# Fitting a helical minibinder to a Catalimonadaceae response regulator

The target is a response regulator from Catalimonadaceae, or possibly one domain of it, and the binder is a 63-residue miniprotein.

Target sequence: MNKLKKVWVIDDDPINNIVFKKLSKFTDFSDEIIDFVNAIDALDSFQQILDRDEILPEAIFLDIRMPIVSGWDFMDRLQDIDSPKMETTTIYMLTSSSDQSDIHRAKHHSYIEDYIVKPITVDKLKEIKQRHQQSGEQSE

Starting binder: MSSEDESEAEKILRVLKEILIELLKLMDDDDGDDPSSDEDFRLVQVIYYVYQYFKKRIKRRRQ

Predicted complex (target, then binder):
């Protein structure tokens, strides 16, 4: 199974980011994990990658509830950018499962692949890894 | 004093955070022979779930 090359995790709770990194190492999920504790730094990095015509992450795991700039604000900003290069980036929203309106909104958002209830599990990460492998292997 | 001290929930949250950080550090120092197991992550997940519970309670209930 081929692992991903670059993945982002964006969550204002640094514990979630640390857990994600440990899970990634344990499951051989990705070569590189870049973590952000706020959406502003993540948006700045995303824009710089686009400006420099560099390779975007294959997946972004994005917390919904963050102060100042929420996960939804982050998604709105990505839609405003609307670069065709973003089609190679898969976005997973992270939720604490307490708000069904967030889940409903995520299901109707064209850029969002899925939502994941925190805490992220080993099994869920393995499942996502397989999705990316299948997506890259189209059968006739 | 005028308000209750740092609430018990806030004290519990801080302790849980410290426990999680130390546990995760112990799991990280070994890219060696016996890397973290599913049981280690099960423990982290339980503690993290309790941590999230108190974190939500503090945000909802008190300021």
């Amino acid at each position: 199974m081929n692992k991903l090359k670059k993945v982002w995790v964006i969550d204002d709770d640094p514990i979630n980011n640390i857990v994600f990194k440990k899970l990634s190492k344990f499951t051989d999920f990705s070569d590189e994990i870049i973590d952000f504790v706020n959406a502003i730094d993540a948006l700045d990095s995303f824009q710089q990658i686009l400006d420099r015509d560099e390779i975007l992450p294959e997946a972004i795991f994005l917390d919904i509830r963050m102060p100042i700039v929420s996960g939804w604000d982050f998604m709105d900003r990505l839609q405003d950018i609307d670069s065709p290069k973003m089609e190679t980036t898969t976005i997973y929203m992270l939720t604490s499962s307490s708000d069904q309106s967030d889940i409903h909104r995520a299901k109707h958002h064209s850029y969002i692949e899925d939502y994941i209830v925190k805490p992220i599990t080993v099994d869920k990460l393995k499942e996502i890894k397989q999705r990316h492998q299948q997506s890259g292997e189209q059968s006739e | 004093m005028s308000s209750e001290d740092e609430s018990e929930a806030e004290k519990i949250l801080r302790v849980l955070k410290e426990i999680l950080i130390e546990l995760l550090k112990l799991m990280d120092d070994d890219d060696g022979d016996d890397p973290s197991s599913d049981e280690d992550f099960r423990l982290v997940q339980v503690i993290y779930y309790v941590y999230q519970y108190f974190k939500k309670r503090i945000k909802r209930r008190r300021q």

Every structure and outcome here comes from computation rather than laboratory measurement.

The binder starts with two helices against the target. On the first, Lys17 and Leu20 rest on the target's Ile15, and Leu24 on its Ile18 and Lys22. On the second, Phe41 lies against the target's Lys22, Leu23, Phe26 and Val122, Tyr48 hydrogen-bonds to its Asn16, and Tyr51 and Lys55 engage its Asp13. Each step is compared with the parent sequence, the best design up to that point.

## Step 1: L20Q+F41H

The predicted affinity of L20Q+F41H falls behind that of the parent sequence, which is kept. No reliable binding pose emerges. Leu20 and Phe41 both cover largely nonpolar target surface, which polar replacements probably suit less well, though their effects cannot be separated.

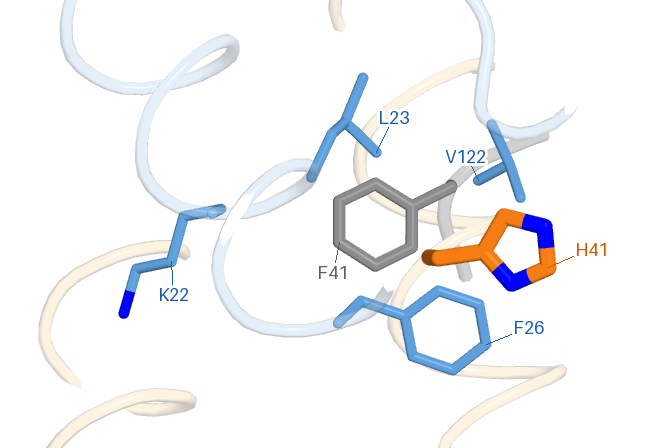
F41H near the target's Lys22, Leu23, Phe26 and Val122, with the old side chain gray, the new one orange and target residues blue. Throughout, dashed lines are the polar contacts of just the one model drawn; only those that persist from model to model count as bonds in the text.

## Step 2: K17Q+Y48V+Y51K+Q52R

Here K17Q+Y48V+Y51K+Q52R is examined, and predicted binding is diminished, so the set is dropped. The variant cannot be placed with confidence. It removes the tyrosines that hydrogen-bond to the target's Asn16 and Asp13, a plausible cost, but no single change can be blamed.

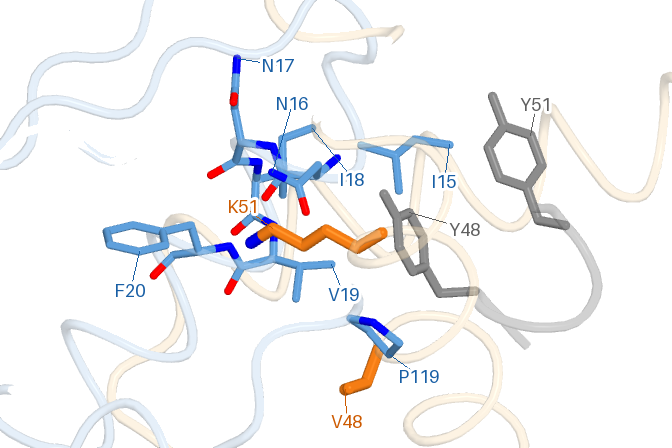
Y48V and Y51K, laid onto the earlier design's pose, near the target's Ile15, Asn16, Val19 and Pro119.

## Step 3: D38E

D38E increases the computed affinity and enters the parent sequence. Asp38, on the second helix, lies against the target's Phe26, whereas the longer glutamate reaches its Val122. The extra reach may be what helps, despite bringing a like charge near the target's Asp123.

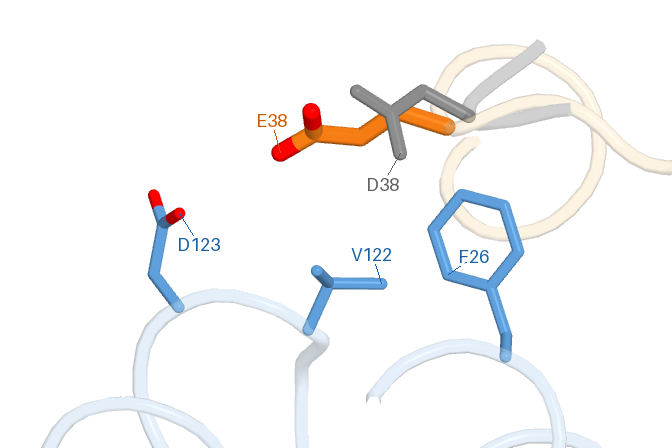
D38E beside the target's Phe26, Val122 and Asp123.

## Step 4: S36D+F41L

S36D+F41L keeps predicted affinity near baseline and is not adopted. Ser36 only grazes the target's Phe26, and aspartate makes no lasting contact. Leu41 gives up the target's Lys22 but retains Leu23, Phe26 and Val122, suggesting that this position can do without an aromatic ring.

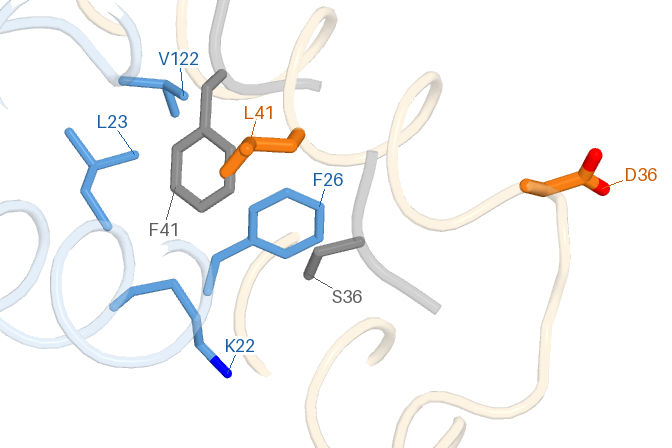
S36D+F41L, with the target's Lys22, Leu23, Phe26 and Val122.

## Step 5: Y51K

The Y51K variant is predicted to be a far weaker binder and is discarded. Tyr51 hydrogen-bonds to the target's Asp13 while packing against its Ile15; with lysine, no dependable pose is found. A positive charge might seem a natural partner for aspartate, but it apparently cannot replace a rigid ring and hydroxyl serving both neighbors.

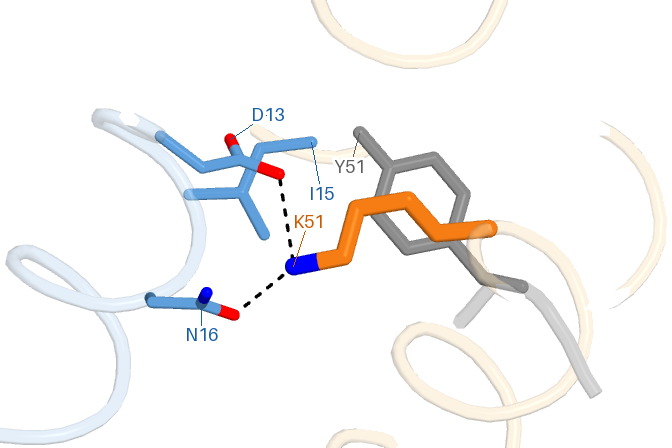
Y51K beside the target's Asp13, Ile15 and Asn16.

## Step 6: F41I+Q52E

Swapping in F41I+Q52E gives a stronger predicted binder, and both changes carry forward. Ile41 keeps the target's Leu23 and Phe26, while the binder's Gln45 gains a hydrogen bond to the backbone of target Val122. Position 52 trades a hydrogen bond with the target's Asp13 for packing on Pro119, although its new charge sits near that aspartate. The benefit may come from either change or from the resettled interface.

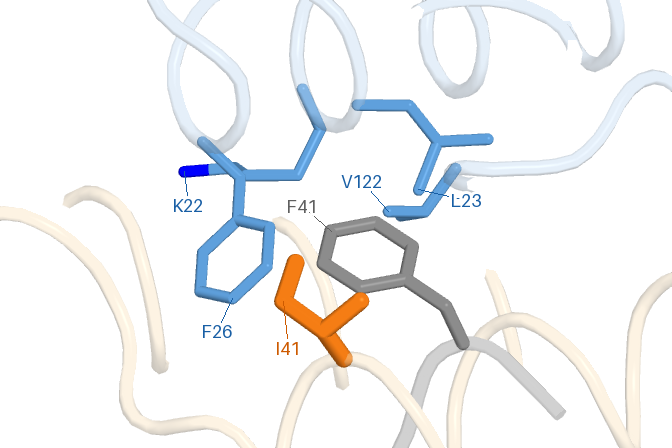
F41I among the target's Lys22, Leu23, Phe26 and Val122.

## Step 7: V44F

Set against the parent sequence, V44F comes out behind in computed affinity and is not retained. Val44, midway along the second helix, only brushes the target's Val19. Phenylalanine packs against it, but the binder's Ile41 loses the target's Leu23, hinting that the ring crowds the interface in this setting.

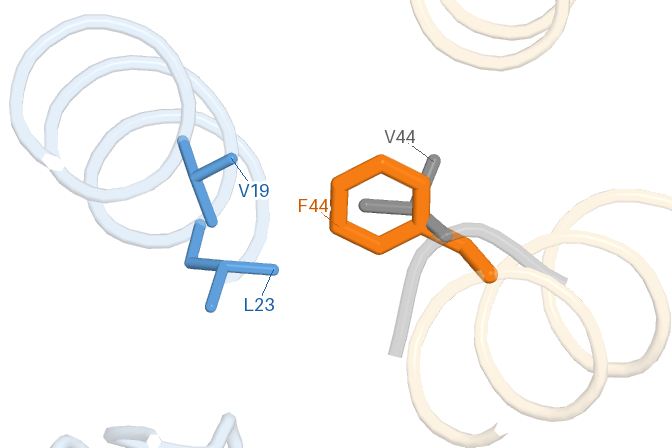
V44F near the target's Val19 and Leu23.

## Step 8: K56E+K59R

Predicted binding is enhanced by K56E+K59R, which joins the parent sequence. Lys56 lies against the target's Ser96 and hydrogen-bonds to the backbone of Lys118; Glu56 bonds to Ser96 instead. Lys59 has no lasting partner, and Arg59 approaches the target's like-charged Arg65. The serine bond is a plausible source of the gain, but neither change is tested alone.

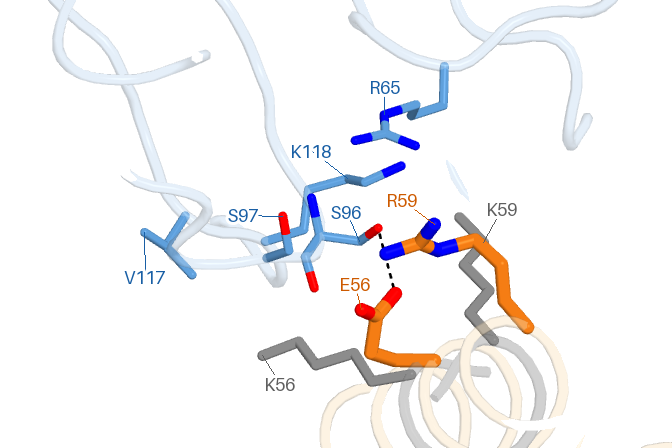
K56E+K59R near the target's Arg65, Ser96 and Lys118.

## Step 9: L20M+E52D

With L20M+E52D, modelled affinity decreases sharply, and the parent sequence stands. Met20 packs more closely on the target's Ile15 than leucine does. Glu52, however, now hydrogen-bonds to the target's Asn16 and rests on Pro119, and the shorter aspartate loses both, merely skimming Ser96 and Lys118. Lost reach is the likelier explanation, although methionine may contribute.

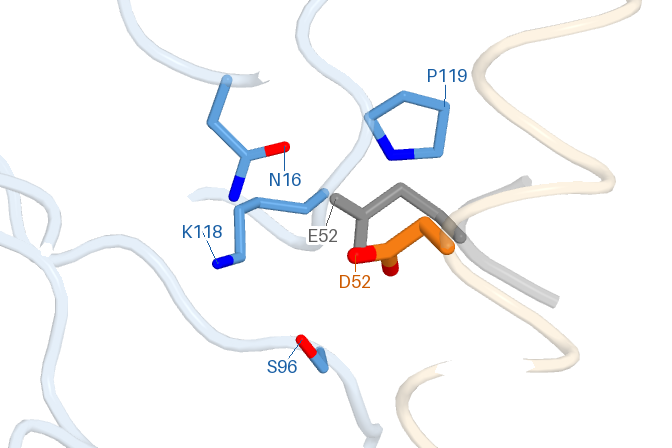
E52D with the target's Asn16, Ser96, Lys118 and Pro119.

## Step 10: I21L+E38K+L43Q+Y48A

I21L+E38K+L43Q+Y48A leaves predicted affinity about level and is set aside. Positions 21 and 38 keep their respective target partners, Ile15 and Phe26, and position 43 has none. Ala48 loses tyrosine's contacts with the target's Asn16 and Val19 but still meets Pro119. The tyrosine thus appears dispensable, unless the other changes compensate.

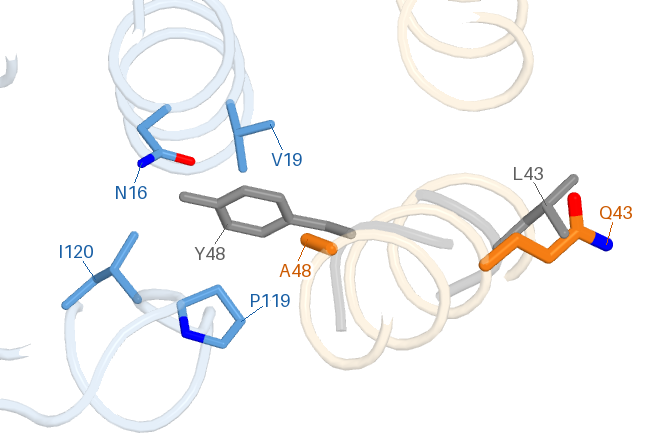
Y48A and L43Q, with the target's Asn16, Val19 and Pro119.

## Step 11: Q45W+Q63W

Q45W+Q63W is a weaker binder in the prediction and is not kept. Gln45 hydrogen-bonds to the backbone of the target's Val122. Tryptophan bonds to that of Ile120 instead and spreads onto Leu23, which the binder's Ile41 loses, so its bulk may displace useful packing. At the binder's tip, Trp63 loses a faint contact with the target's Arg65.

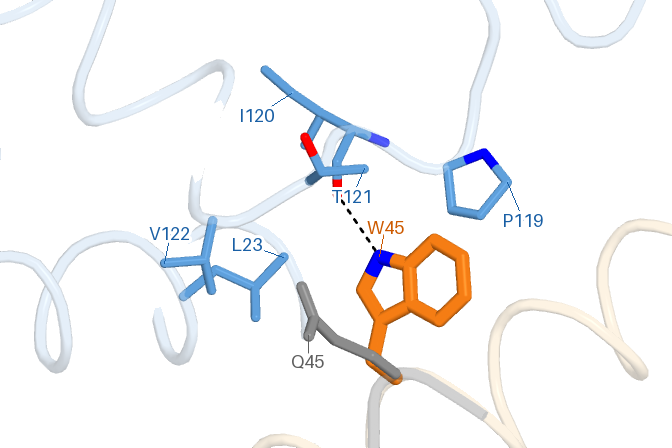
Q45W among the target's Leu23, Pro119, Ile120, Thr121 and Val122.

## Step 12: V44F+Y48A

Swapping in V44F+Y48A strengthens predicted binding, and the pair is adopted. Phe44 now lies across the target's Val19, Lys22 and Leu23, while Ala48 gives up Asn16 but touches Val19 and Pro119.

V44F alone is predicted to weaken binding in step 7, and the set containing Y48A is neutral in step 10. The positions are a helical turn apart, so removing one ring probably makes room for the other.

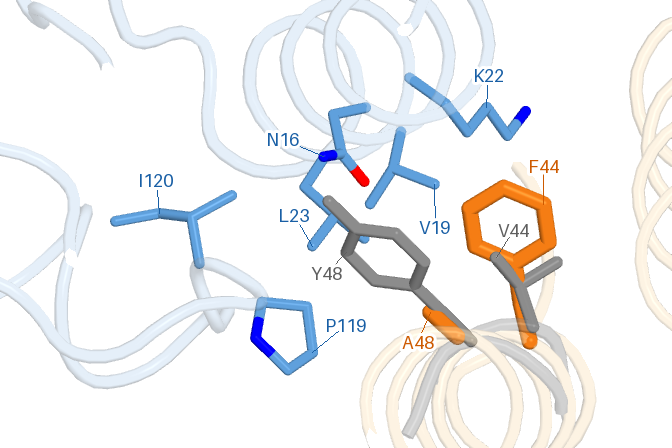
V44F+Y48A against the target's Asn16, Val19, Lys22, Leu23 and Pro119.

## Step 13: L13V

The predicted affinity of L13V comes out about even, and leucine stays. Neither side chain at this first-helix position has a lasting target contact, consistent with the indifference.

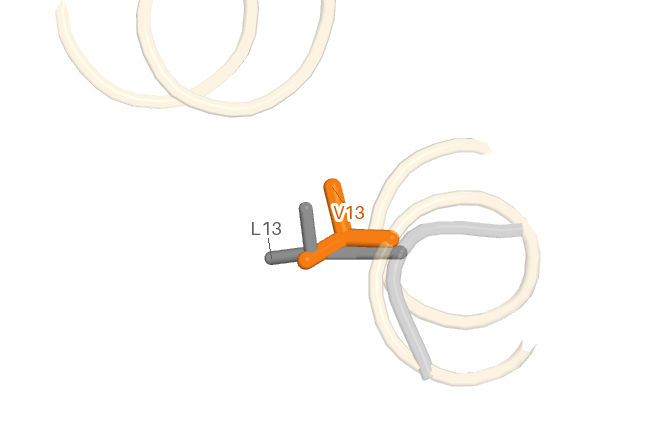
L13V, with no target residue close enough to be drawn.

## Step 14: D5Q+L24N+M27I+D40L

Modelled binding is enhanced by D5Q+L24N+M27I+D40L, and all four changes pass into the parent sequence. Leu24 and Met27 pack against the target's Lys22; Asn24 and Ile27 do too, adding backbone hydrogen bonds to it, and Asn24 also meets Ile18. The binder's Asp29 takes over the Lys22 salt bridge from Asp28 and pairs with the target's Lys25 as well. Positions 5 and 40 remain out of contact, so a better-seated loop is a reasonable, though unisolated, explanation.

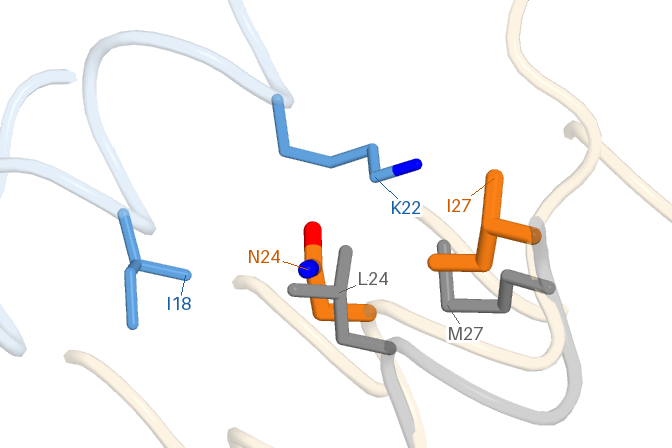
L24N and M27I beside the target's Ile18 and Lys22.

## Step 15: F44Y+A48W

F44Y+A48W decreases computed affinity and is dropped. Tyr44 loses the target's Leu23, while Trp48 takes it up, along with Ile120 and a hydrogen bond to Asn16. The binder's Asn24, Ile27 and Asp29 each lose an interaction with the target's Lys22. Two large rings here may again crowd the interface, outweighing tryptophan's broader contact.

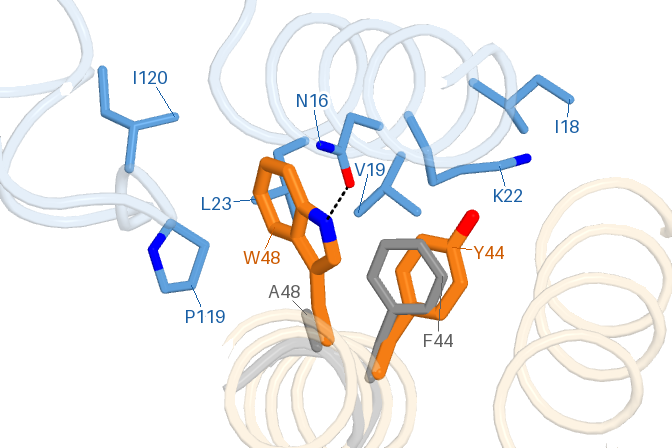
F44Y+A48W near the target's Asn16, Val19, Lys22, Leu23 and Pro119.

## Step 16: I21L+E39R

I21L+E39R holds predicted affinity near baseline, leaving the parent sequence unchanged. Leucine covers the target's Ile15 as isoleucine does, and the charge reversal at position 39 finds no steady partner.

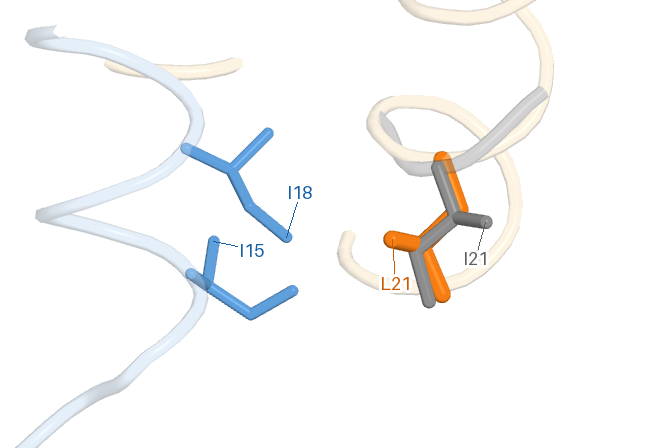
I21L beside the target's Ile15 and Ile18.

## Step 17: I21L+V50L

I21L+V50L is predicted to bind about as well as the parent sequence and is not taken up. Leu21 again meets the target's Ile15, and position 50 stays out of contact. The binder's Leu20 gains the target's Val19 without evident benefit.

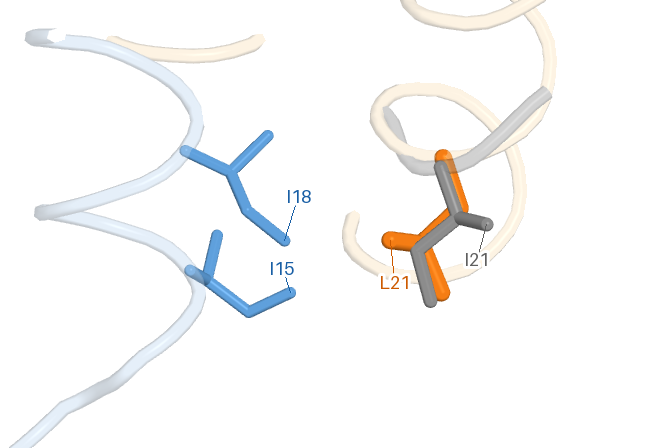
I21L with the target's Ile15 and Ile18.

## What the predictions favor

The best design overall comes from step 14. It carries D5Q+L24N+M27I+D38E+D40L+F41I+V44F+Y48A+Q52E+K56E+K59R and is predicted to bind far better than the start, with a confidently modelled interface.

Final binder: MSSEQESEAEKILRVLKEILIELNKLIDDDDGDDPSSEELIRLFQVIAYVYEYFKERIRRRRQ

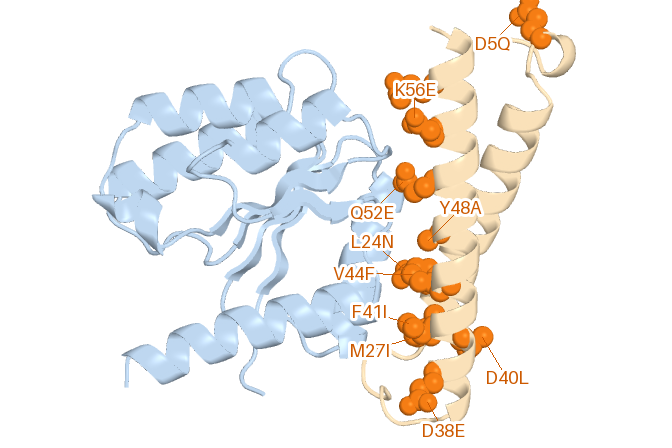
The final complex, with the target pale blue, the binder pale orange and side chains that differ from the start as orange spheres.

The predictions favor a fitted nonpolar center over the target's Val19, Leu23, Phe26 and Pro119: a hydrophobic residue such as isoleucine at binder position 41, and phenylalanine at 44 paired with alanine at 48. The binder's Lys17, Leu20 and Ile21 cover the target's Ile15, with leucine also tolerated at 21.

Around this center, they favor polar groups of suitable reach. Tyr51 and Lys55 engage the target's Asp13, Gln45 its Val122 backbone, Glu52 its Asn16 and Glu56 its Ser96. Glutamate is preferred to aspartate at binder position 38, and the stretch from Asn24 to Asp29 offers backbone hydrogen bonds and negative charge to the target's Lys22, with Asp29 also reaching Lys25.

The clearest things to avoid are lysine at binder position 51 and large rings at both 44 and 48. On the evidence of combined changes, the predictions also argue against polar residues at 20 and 41 together, aspartate at 52 and tryptophan at 45.